# Antibody Fv design against a Minwuia sp. DUF3572 domain-containing protein

Target sequence: MRDERPTIMALNAVQHIAADEHLLSAFVQQAGVTPAEVRDRIMEPEFQAGVMDFIMGDEQLALDFCAAFGHPPESLKAVRRALPGAGTEYY

Starting Fv, numbered sequentially along each chain: VH: EVQLVESGGGVVQPGGSLRLSCAVSGFPVSSFGSHWVRQAPGKGLDWVSLITGKSGNTYYADSVKGRFTISRDSSKNSLYLQMNSLRTEDTALYYCAKSEDTEKLEFLRYLDIWGQGTMVTVSS VL: DIQMTQSPSSLSASVGDRVTITCRASQSISYELNWYQQKPGKAPKLLIYVTRLLQSGVPSRFSGSGSGTDFTLTISSLQPEDFATYYCQQAYDYPLTFGPGTKVDIK

Predicted structure:
């Protein structure tokens, strides 16, 4: 059975980011993409990793996201480890 | 928990008008995309309209454009569909449904919560 | 408008059968395909969103696959509560459009 937790969490993270124009601007600038490219690439594991890195790079953002979508904060590391390019996990 | 309850259906003659309401509970109506979807008796699902959560942008199926107006009232936490110039082919069960707000990214338009529907019959 | 078709229009199956329903879009819709279940007298219920993600509370016997124009809903072992009509819906462009439905009947 495919583990869809990383994909679900990345989609929820993009929804959270898109609800705030400042977060969206920061994310697309960091990722070097346009908003249309987010739509095209969100199903790619490498892109999902970048979304999760953006969320996890700010402790308060990560906590706000987890509260908004009902994700246990400890699940962020497990999801990140399941995505490409995982290194040392923090938070 | 989000709940949606439609009302305002009834029987009306062609050319008439009717206003449907959808009472939203559990979340602010402005926090998600709100849709009308209809189903003629014995037929499939037919998307009618959307109003986006934060910006309130509106979208319509071609068959209703210019005749139907979607709106909302945040103070009553309610969604509305004003239907004018009704035709017999508008006869259907009308559902309200929600999606995530997709404004800036324009995707994730899945209808995860639906009301029970309110029946509109247009007959002479 | 993006036209959606479904095949078959109806089918009869026994409890325990593997059931496959297909959905085709008139142009590429990438991954933006959803599946709904509707029982008589009830509102539609979201089963699968974004081609393959199960909505909360949906049993794991349901799965979705596909991309572009061709999509599949699979029920691995049909249960009595699965007799219903199934609709696909593209979410790629306005107007949002549904397939015509596939009715799944017992035997």
């Amino acid at each position: 059975m495919r583990d869809e937790r990383p994909t679900i969490m990345a989609l929820n993270a993009v929804q959270h980011i898109a609800a705030d124009e400042h977060l969206l601007s920061a994310f697309v600038q960091q990722a070097g993409v346009t908003p249309a490219e987010v739509r095209d690439r969100i199903m790619e594991p490498e892109f999902q990793a970048g979304v999760m890195d953006f969320i996890m790079g700010d402790e308060q953002l990560a906590l706000d996201f987890c509260a908004a979508f009902g994700h246990p904060p400890e699940s962020l590391k497990a999801v990140r480890r399941a995505l490409p390019g995982a290194g040392t996990e923090y938070y | 928990e989000v709940q949606l309850v439609e009302s305002g259906g009834g029987v009306v003659q062609p050319g008439g008008s009717l206003r449907l309401s959808c009472a939203v509970s559990g979340f602010p109506v402005s926090s998600f995309g709100s849709h009308w979807v209809r189903q003629a008796p014995g037929k499939g699902l037919d998307w009618v309209s959307l109003i986006t959560g934060k910006s309130g942008n509106t979208y319509y199926a071609d068959s209703v454009k210019g005749r139907f107006t979607i709106s909302r009232d945040s103070s009553k936490n309610s969604l509305y569909l004003q239907m004018n110039s009704l035709r017999t082919e508008d006869t259907a069960l009308y559902y309200c449904a929600k999606s995530e707000d997709t404004e800036k990214l324009e995707f994730l338009r899945y209808l995860d919560i639906w009301g029970q529907g309110t029946m509109v019959t247009v007959s002479s | 408008d993006i036209q959606m078709t479904q095949s078959p229009s109806s089918l009869s199956a026994s409890v325990g059968d593997r059931v496959t329903i297909t959905c085709r879009a008139s142009q590429s819709i990438s991954y933006e395909l959803n599946w709904y279940q509707q029982k008589p007298g009830k509102a539609p219920k979201l089963l699968i969103y974004v081609t393959r993600l199960l909505q909360s509370g949906v049993p794991s016997r349901f799965s979705g696959s596909g991309s572009g124009t061709d999509f599949t809903l699979t029920i691995s072992s049909l249960q009595p509560e699965d007799f219903a009509t199934y609709y696909c819906q593209q979410a790629y462009d306005y107007p949002l459009t549904f397939g015509p439905g596939t009715k799944v009947d017992i035997k």

All structures and outcomes here were computed, and none was tested experimentally.

## Candidate 1

All told, the variant with VL p.Tyr31Arg and p.Leu53Ile was predicted to bind the target more weakly than its parent sequence, the starting Fv. In CDR-L1, Arg31 still touched target Met43 but lacked the tyrosine's hydrogen bond to the target Arg39 backbone. In CDR-L2, Ile53 kept the leucine's contacts with target Glu4, Thr7 and Ile8 and added Met43. The missing hydrogen bond was a plausible cause, though neither change was tested alone.

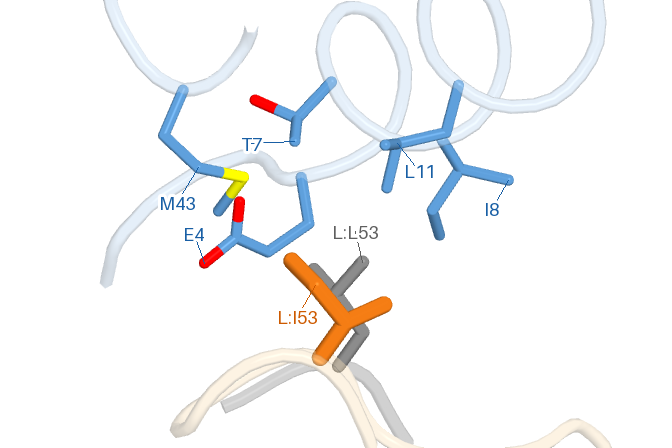
VL p.Leu53Ile with target Glu4, Thr7, Ile8 and Met43 (old side chain gray, new orange, target blue). Each close-up shows one of several predicted models, with close polar atoms joined by dashes; a bond that most other predictions lack is treated as absent in the text.

## Candidate 2

With VL p.Thr51Ala and p.Tyr92Arg, predicted binding improved, and the pair was carried forward. Position 51 made no stable contact either way. In CDR-L3, Arg92 kept its backbone hydrogen bond to target Arg39 and formed a salt bridge with target Asp40, which may have outweighed repulsion between the two arginines. The VL Ala91 backbone also gained a hydrogen bond to target Arg39.

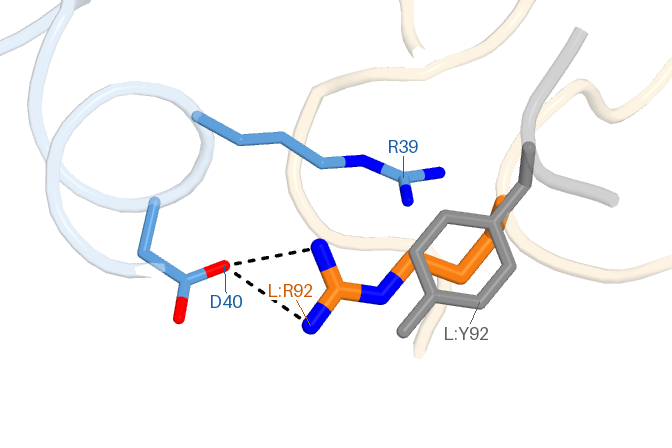
VL p.Tyr92Arg with target Arg39 and Asp40.

## Candidate 3

Relative to the parent sequence, VH p.Glu100Phe with VL p.Glu32Gln made a far poorer predicted binder. Phe100 in CDR-H3 stayed against target Gln15 and reached target Phe69, but neutral Gln32 in CDR-L1 gave up the salt bridge to target Arg39. The VH Glu106 and VL Ala91 backbones also lost their hydrogen bonds to that arginine, suggesting that the acid had helped hold it in place.

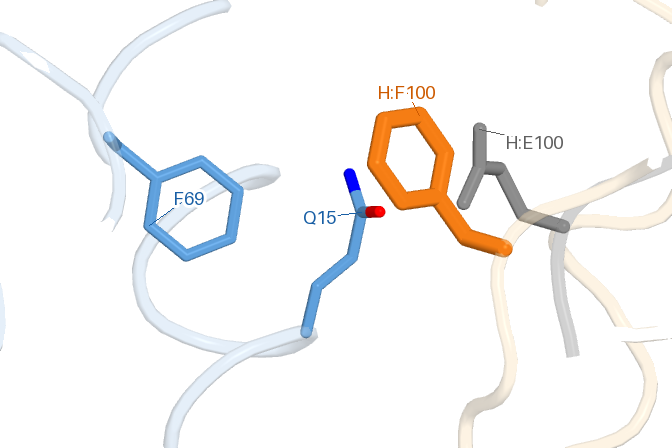
VH p.Glu100Phe with target Gln15 and Phe69.

## Candidate 4

Swapped into the parent sequence, VH p.Glu100Phe, p.Lys104Val and p.Leu105Gly impaired predicted binding. Phe100 still met target Gln15. Val104 touched target Leu24 and Pro35 but could not replace the lysine's salt bridge to target Glu21. Gly105 abandoned the leucine's hydrophobic contacts with target Ala18, Pro35 and Val38. Either loss in CDR-H3 could have been costly.

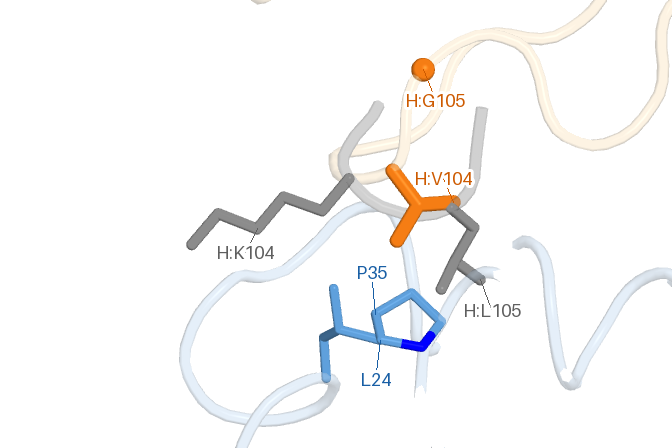
VH p.Leu105Gly and p.Lys104Val with target Leu24 and Pro35, the old binder overlaid on the new pose.

## Candidate 5

Overall, the variant with VH p.Leu105Phe, VH p.Leu108Phe and VL p.Arg92Phe was predicted to bind more weakly. The larger rings added contacts, VH Phe105 with target Val14 and VH Phe108 with target Leu11 and Val14. However, VL Phe92 forfeited the salt bridge to target Asp40, while VH Glu106 and VL Ala91 lost their hydrogen bonds to target Arg39. Extra hydrophobic contact apparently did not compensate.

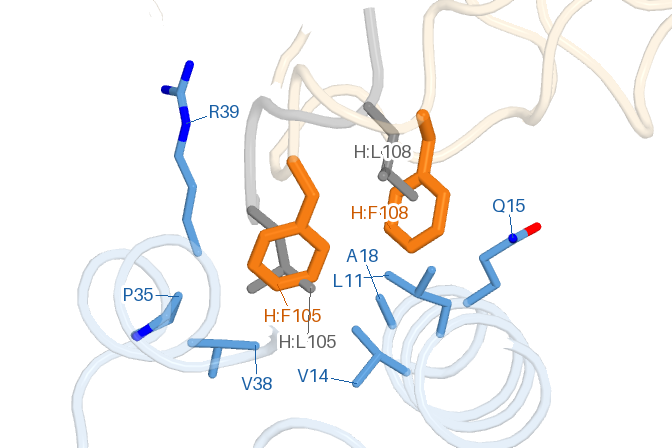
VH p.Leu105Phe and p.Leu108Phe with target Leu11, Val14, Gln15, Ala18, Pro35 and Val38.

## Candidate 6

With VL p.Ala91Ser, predicted binding was essentially unaffected, and the parent sequence stayed. Both residues bonded to target Arg39 through their backbone, which probably explained why an added hydroxyl mattered little.

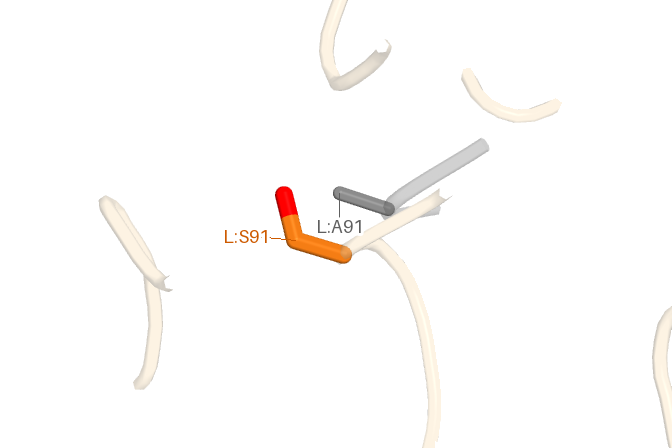
VL p.Ala91Ser, with no target residue close enough to draw.

## Candidate 7

Compared with the parent sequence, VL p.Tyr49Val made a poorer predicted binder. This framework tyrosine had only grazed target Ile8 and Leu11, and valine reached neither. VH Phe107 also lost contact with target Ile42, so the ring may have supported neighboring interface residues.

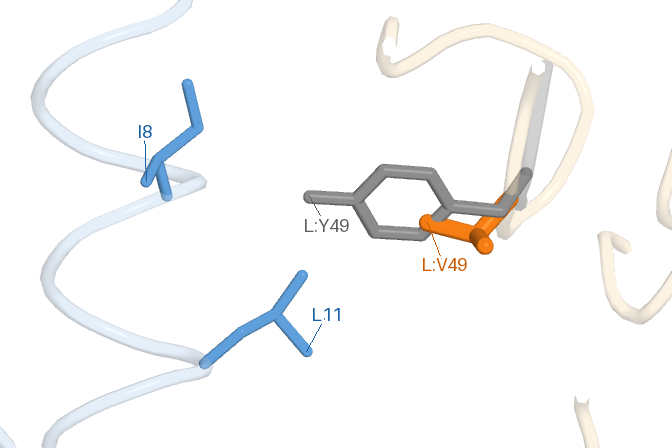
VL p.Tyr49Val with target Ile8 and Leu11.

## Candidate 8

Introduced into the parent sequence, VH p.Glu100Ile boosted predicted binding and was kept. Both side chains rested against target Gln15. VH Leu108 gained contact with target Leu11, although VH Glu106 lost its hydrogen bond to target Arg39. The glutamate had made no salt bridge, so isoleucine may have offered similar packing without the cost of partly burying a charge.

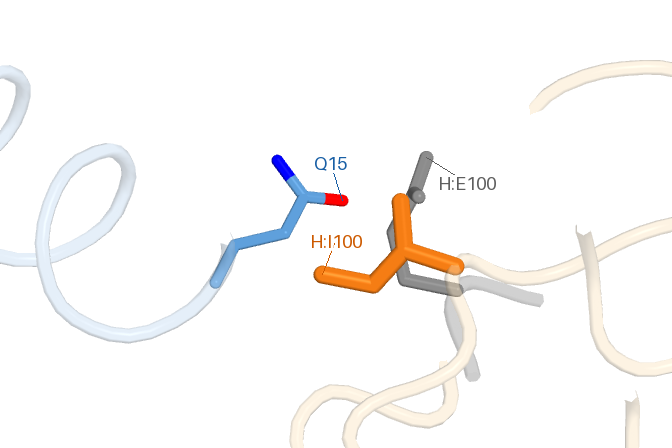
VH p.Glu100Ile with target Gln15.

## Candidate 9

Taken together, VH p.Ile100Thr and p.Phe107Met were predicted to leave binding about the same, and neither was adopted. Thr100 still met target Gln15, and Met107 preserved the ring's contacts with target Val14, Arg39 and Ile42. Another branched residue at 100 and a flexible hydrophobic one at 107 seemed adequate substitutes.

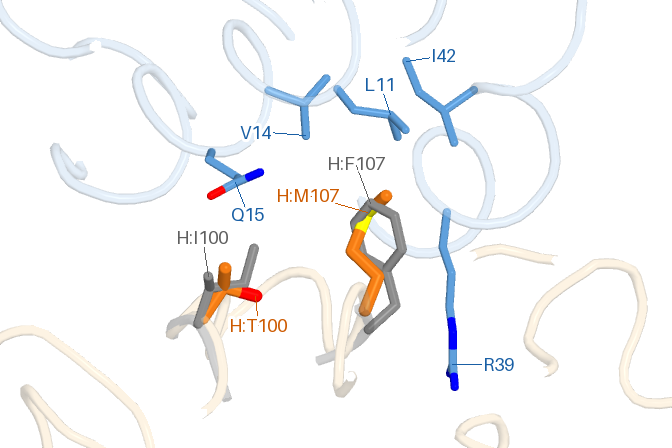
VH p.Phe107Met and p.Ile100Thr with target Val14, Gln15, Arg39 and Ile42.

## Candidate 10

With VH p.Leu108Lys, VL p.Tyr31Leu and VL p.Arg52Lys, predicted binding suffered badly. The Fv could not be placed reliably, so its new contacts were unknown. Previously, VH Leu108 had touched target Leu11, VL Tyr31 had bonded to the target Arg39 backbone, and VL Arg52 had formed a salt bridge with target Glu4. Removing the hydroxyl or putting charge beside a hydrophobic patch might have contributed.

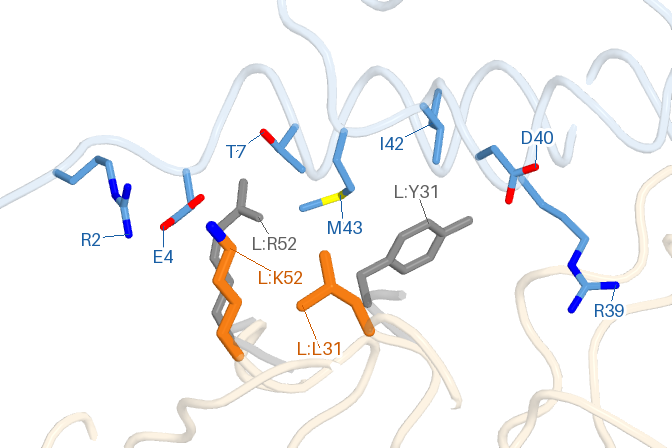
VL p.Arg52Lys and p.Tyr31Leu with target Arg2, Glu4, Arg39, Ile42 and Met43.

## Candidate 11

Against the parent sequence, VH p.Phe107Asn with VL p.Tyr31Leu and p.Asp93Gln gave a far poorer predicted binder, in a different pose. VH Asn107 touched target Met43 instead of Val14, Arg39 and Ile42. VL Leu31 moved to target Thr7 and Ile8, and VL position 93 lost its faint contact with target Arg39. The two aromatic residues may have anchored the original orientation.

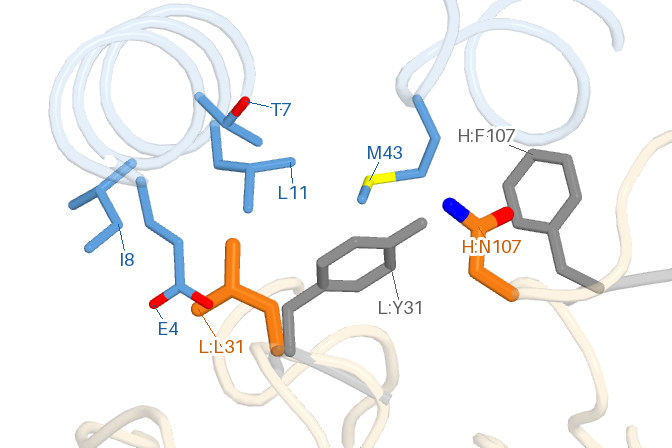
VL p.Tyr31Leu and VH p.Phe107Asn with target Thr7, Ile8 and Met43, the old binder overlaid on the new pose.

## Candidate 12

Placed in the parent sequence, VH p.Asp101Ser impaired predicted binding. Neither residue made stable target contact, so direct interactions did not explain this. VH Phe107 lost target Ile42, VL Ala91 lost its hydrogen bond, and VH Arg109 came near the like-charged target Arg39. The aspartate may have helped shape CDR-H3.

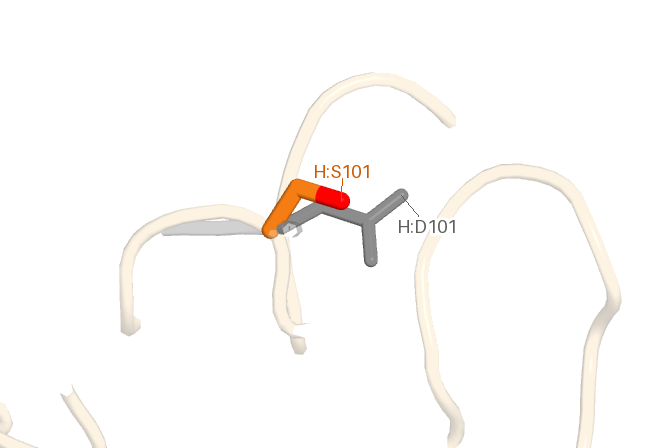
VH p.Asp101Ser, with no target residue close enough to draw.

## Candidate 13

All told, the variant with VH p.Lys104Arg, VH p.Phe107Tyr and VL p.Arg92Lys was predicted to bind more weakly. VH Arg104 gained a hydrogen bond to the target backbone at Ala19, and VH Tyr107 did so at Leu11 and Gln15 while leaving Ile42. Yet the salt bridges from VH 104 to target Glu21 and VL 92 to target Asp40 disappeared. Preserving charge had not preserved pairing, perhaps because lysine and arginine differ in reach and shape.

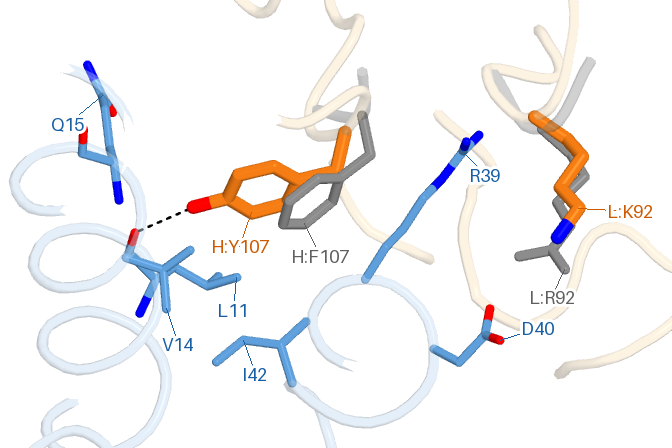
VH p.Phe107Tyr and VL p.Arg92Lys with target Leu11, Gln15, Arg39, Asp40 and Ile42.

## Candidate 14

With VH p.Ile100Tyr and VL p.Asp93Trp, predicted binding suffered. VH Tyr100 still met target Gln15, VL Trp93 found no stable partner, and VH Lys104 lost its salt bridge to target Glu21. Added bulk brought no evident benefit, and removing an acid near target Arg39 may have hurt.

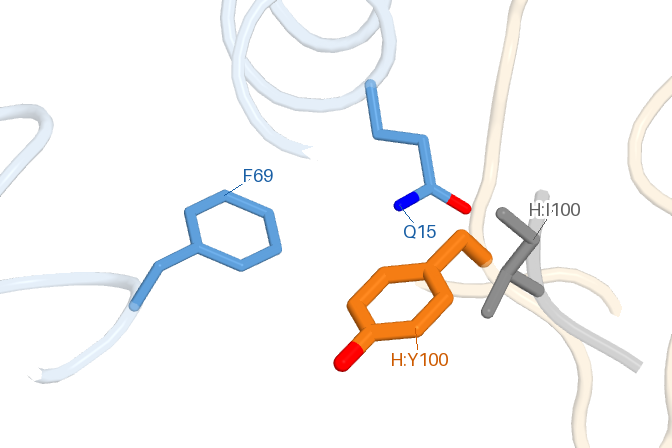
VH p.Ile100Tyr with target Gln15 and Phe69.

## Candidate 15

Relative to the parent sequence, VL p.Ile29Val and p.Ala91Ser made a roughly equivalent predicted binder and were not retained. Position 29 remained without stable target contact, and Ser91 kept the backbone hydrogen bond to target Arg39. VH Lys104 again lost its salt bridge, suggesting that this pairing was not essential.

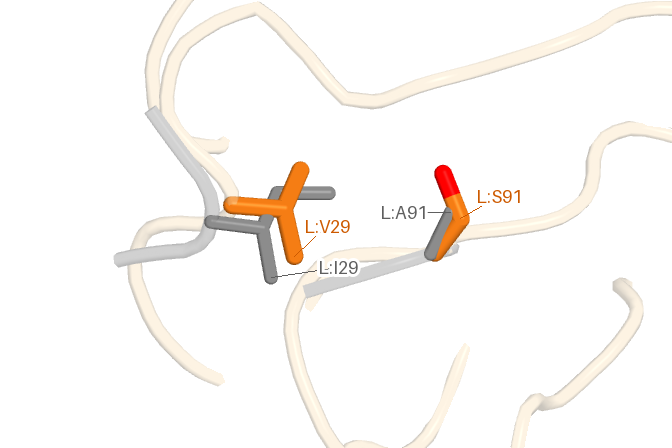
VL p.Ala91Ser and p.Ile29Val, with no target residue close enough to draw.

## Candidate 16

Swapped into the parent sequence, VH p.Phe32Tyr, VH p.Leu108Gly and VL p.Ser30Leu boosted predicted binding and were kept. At two positions previously without stable contact, VH Tyr32 in CDR-H1 brushed target Gln15 and VL Leu30 in CDR-L1 settled against target Asp40. VH Gly108 gave up target Leu11, which VH Phe107 took over, and VH Glu106 regained its hydrogen bond to target Arg39. Glycine may have let CDR-H3 fit more closely, but no change was isolated.

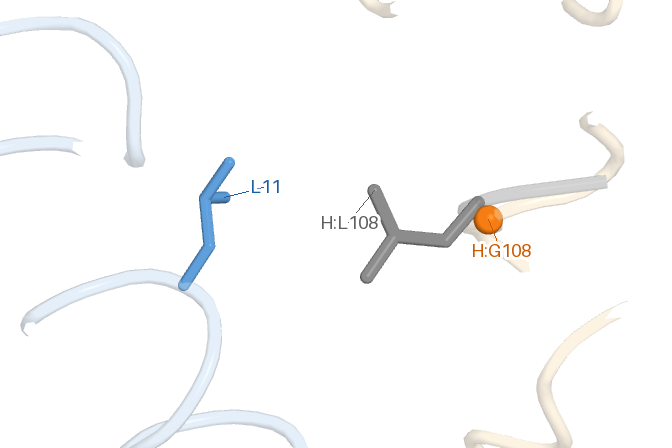
VH p.Leu108Gly with target Leu11.

## The final design

Candidate 16 was best overall, with a confidently modelled interface and far better predicted binding than the starting Fv. It carried VH p.Phe32Tyr, p.Glu100Ile and p.Leu108Gly, and VL p.Ser30Leu, p.Thr51Ala and p.Tyr92Arg.

Final sequence: VH: EVQLVESGGGVVQPGGSLRLSCAVSGFPVSSYGSHWVRQAPGKGLDWVSLITGKSGNTYYADSVKGRFTISRDSSKNSLYLQMNSLRTEDTALYYCAKSIDTEKLEFGRYLDIWGQGTMVTVSS VL: DIQMTQSPSSLSASVGDRVTITCRASQSILYELNWYQQKPGKAPKLLIYVARLLQSGVPSRFSGSGSGTDFTLTISSLQPEDFATYYCQQARDYPLTFGPGTKVDIK

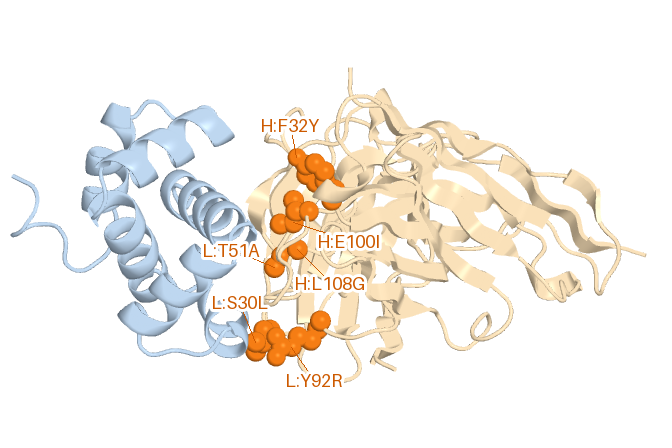
The final complex, with the target pale blue, the binder pale orange and side chains differing from the start as orange spheres.

## What the predictions favored

The predictions favored surrounding target Arg39 with an acid at VL 32, tyrosine at VL 31, and backbone hydrogen bonds from VH 106, VL 91 and VL 92. Around it, they favored VL Arg92 for target Asp40, VL Arg52 for target Glu4 and, less clearly, VH Lys104 for target Glu21.

On the target's helices, the preferred residues were leucine at VH 105 against Ala18, Pro35 and Val38, phenylalanine or methionine at VH 107 against Val14, and an uncharged, branched residue at VH 100 against Gln15. VL Leu53 covered target Thr7 and Ile8, and VH 108 needed no side chain in the final combination.

Single changes argued against replacing VL Tyr49 or VH Asp101, despite their minimal target contact. Combined changes argued more tentatively against aromatics at VH 100, polar residues at VH 107, and giving up VL Tyr31, Glu32 or Arg92.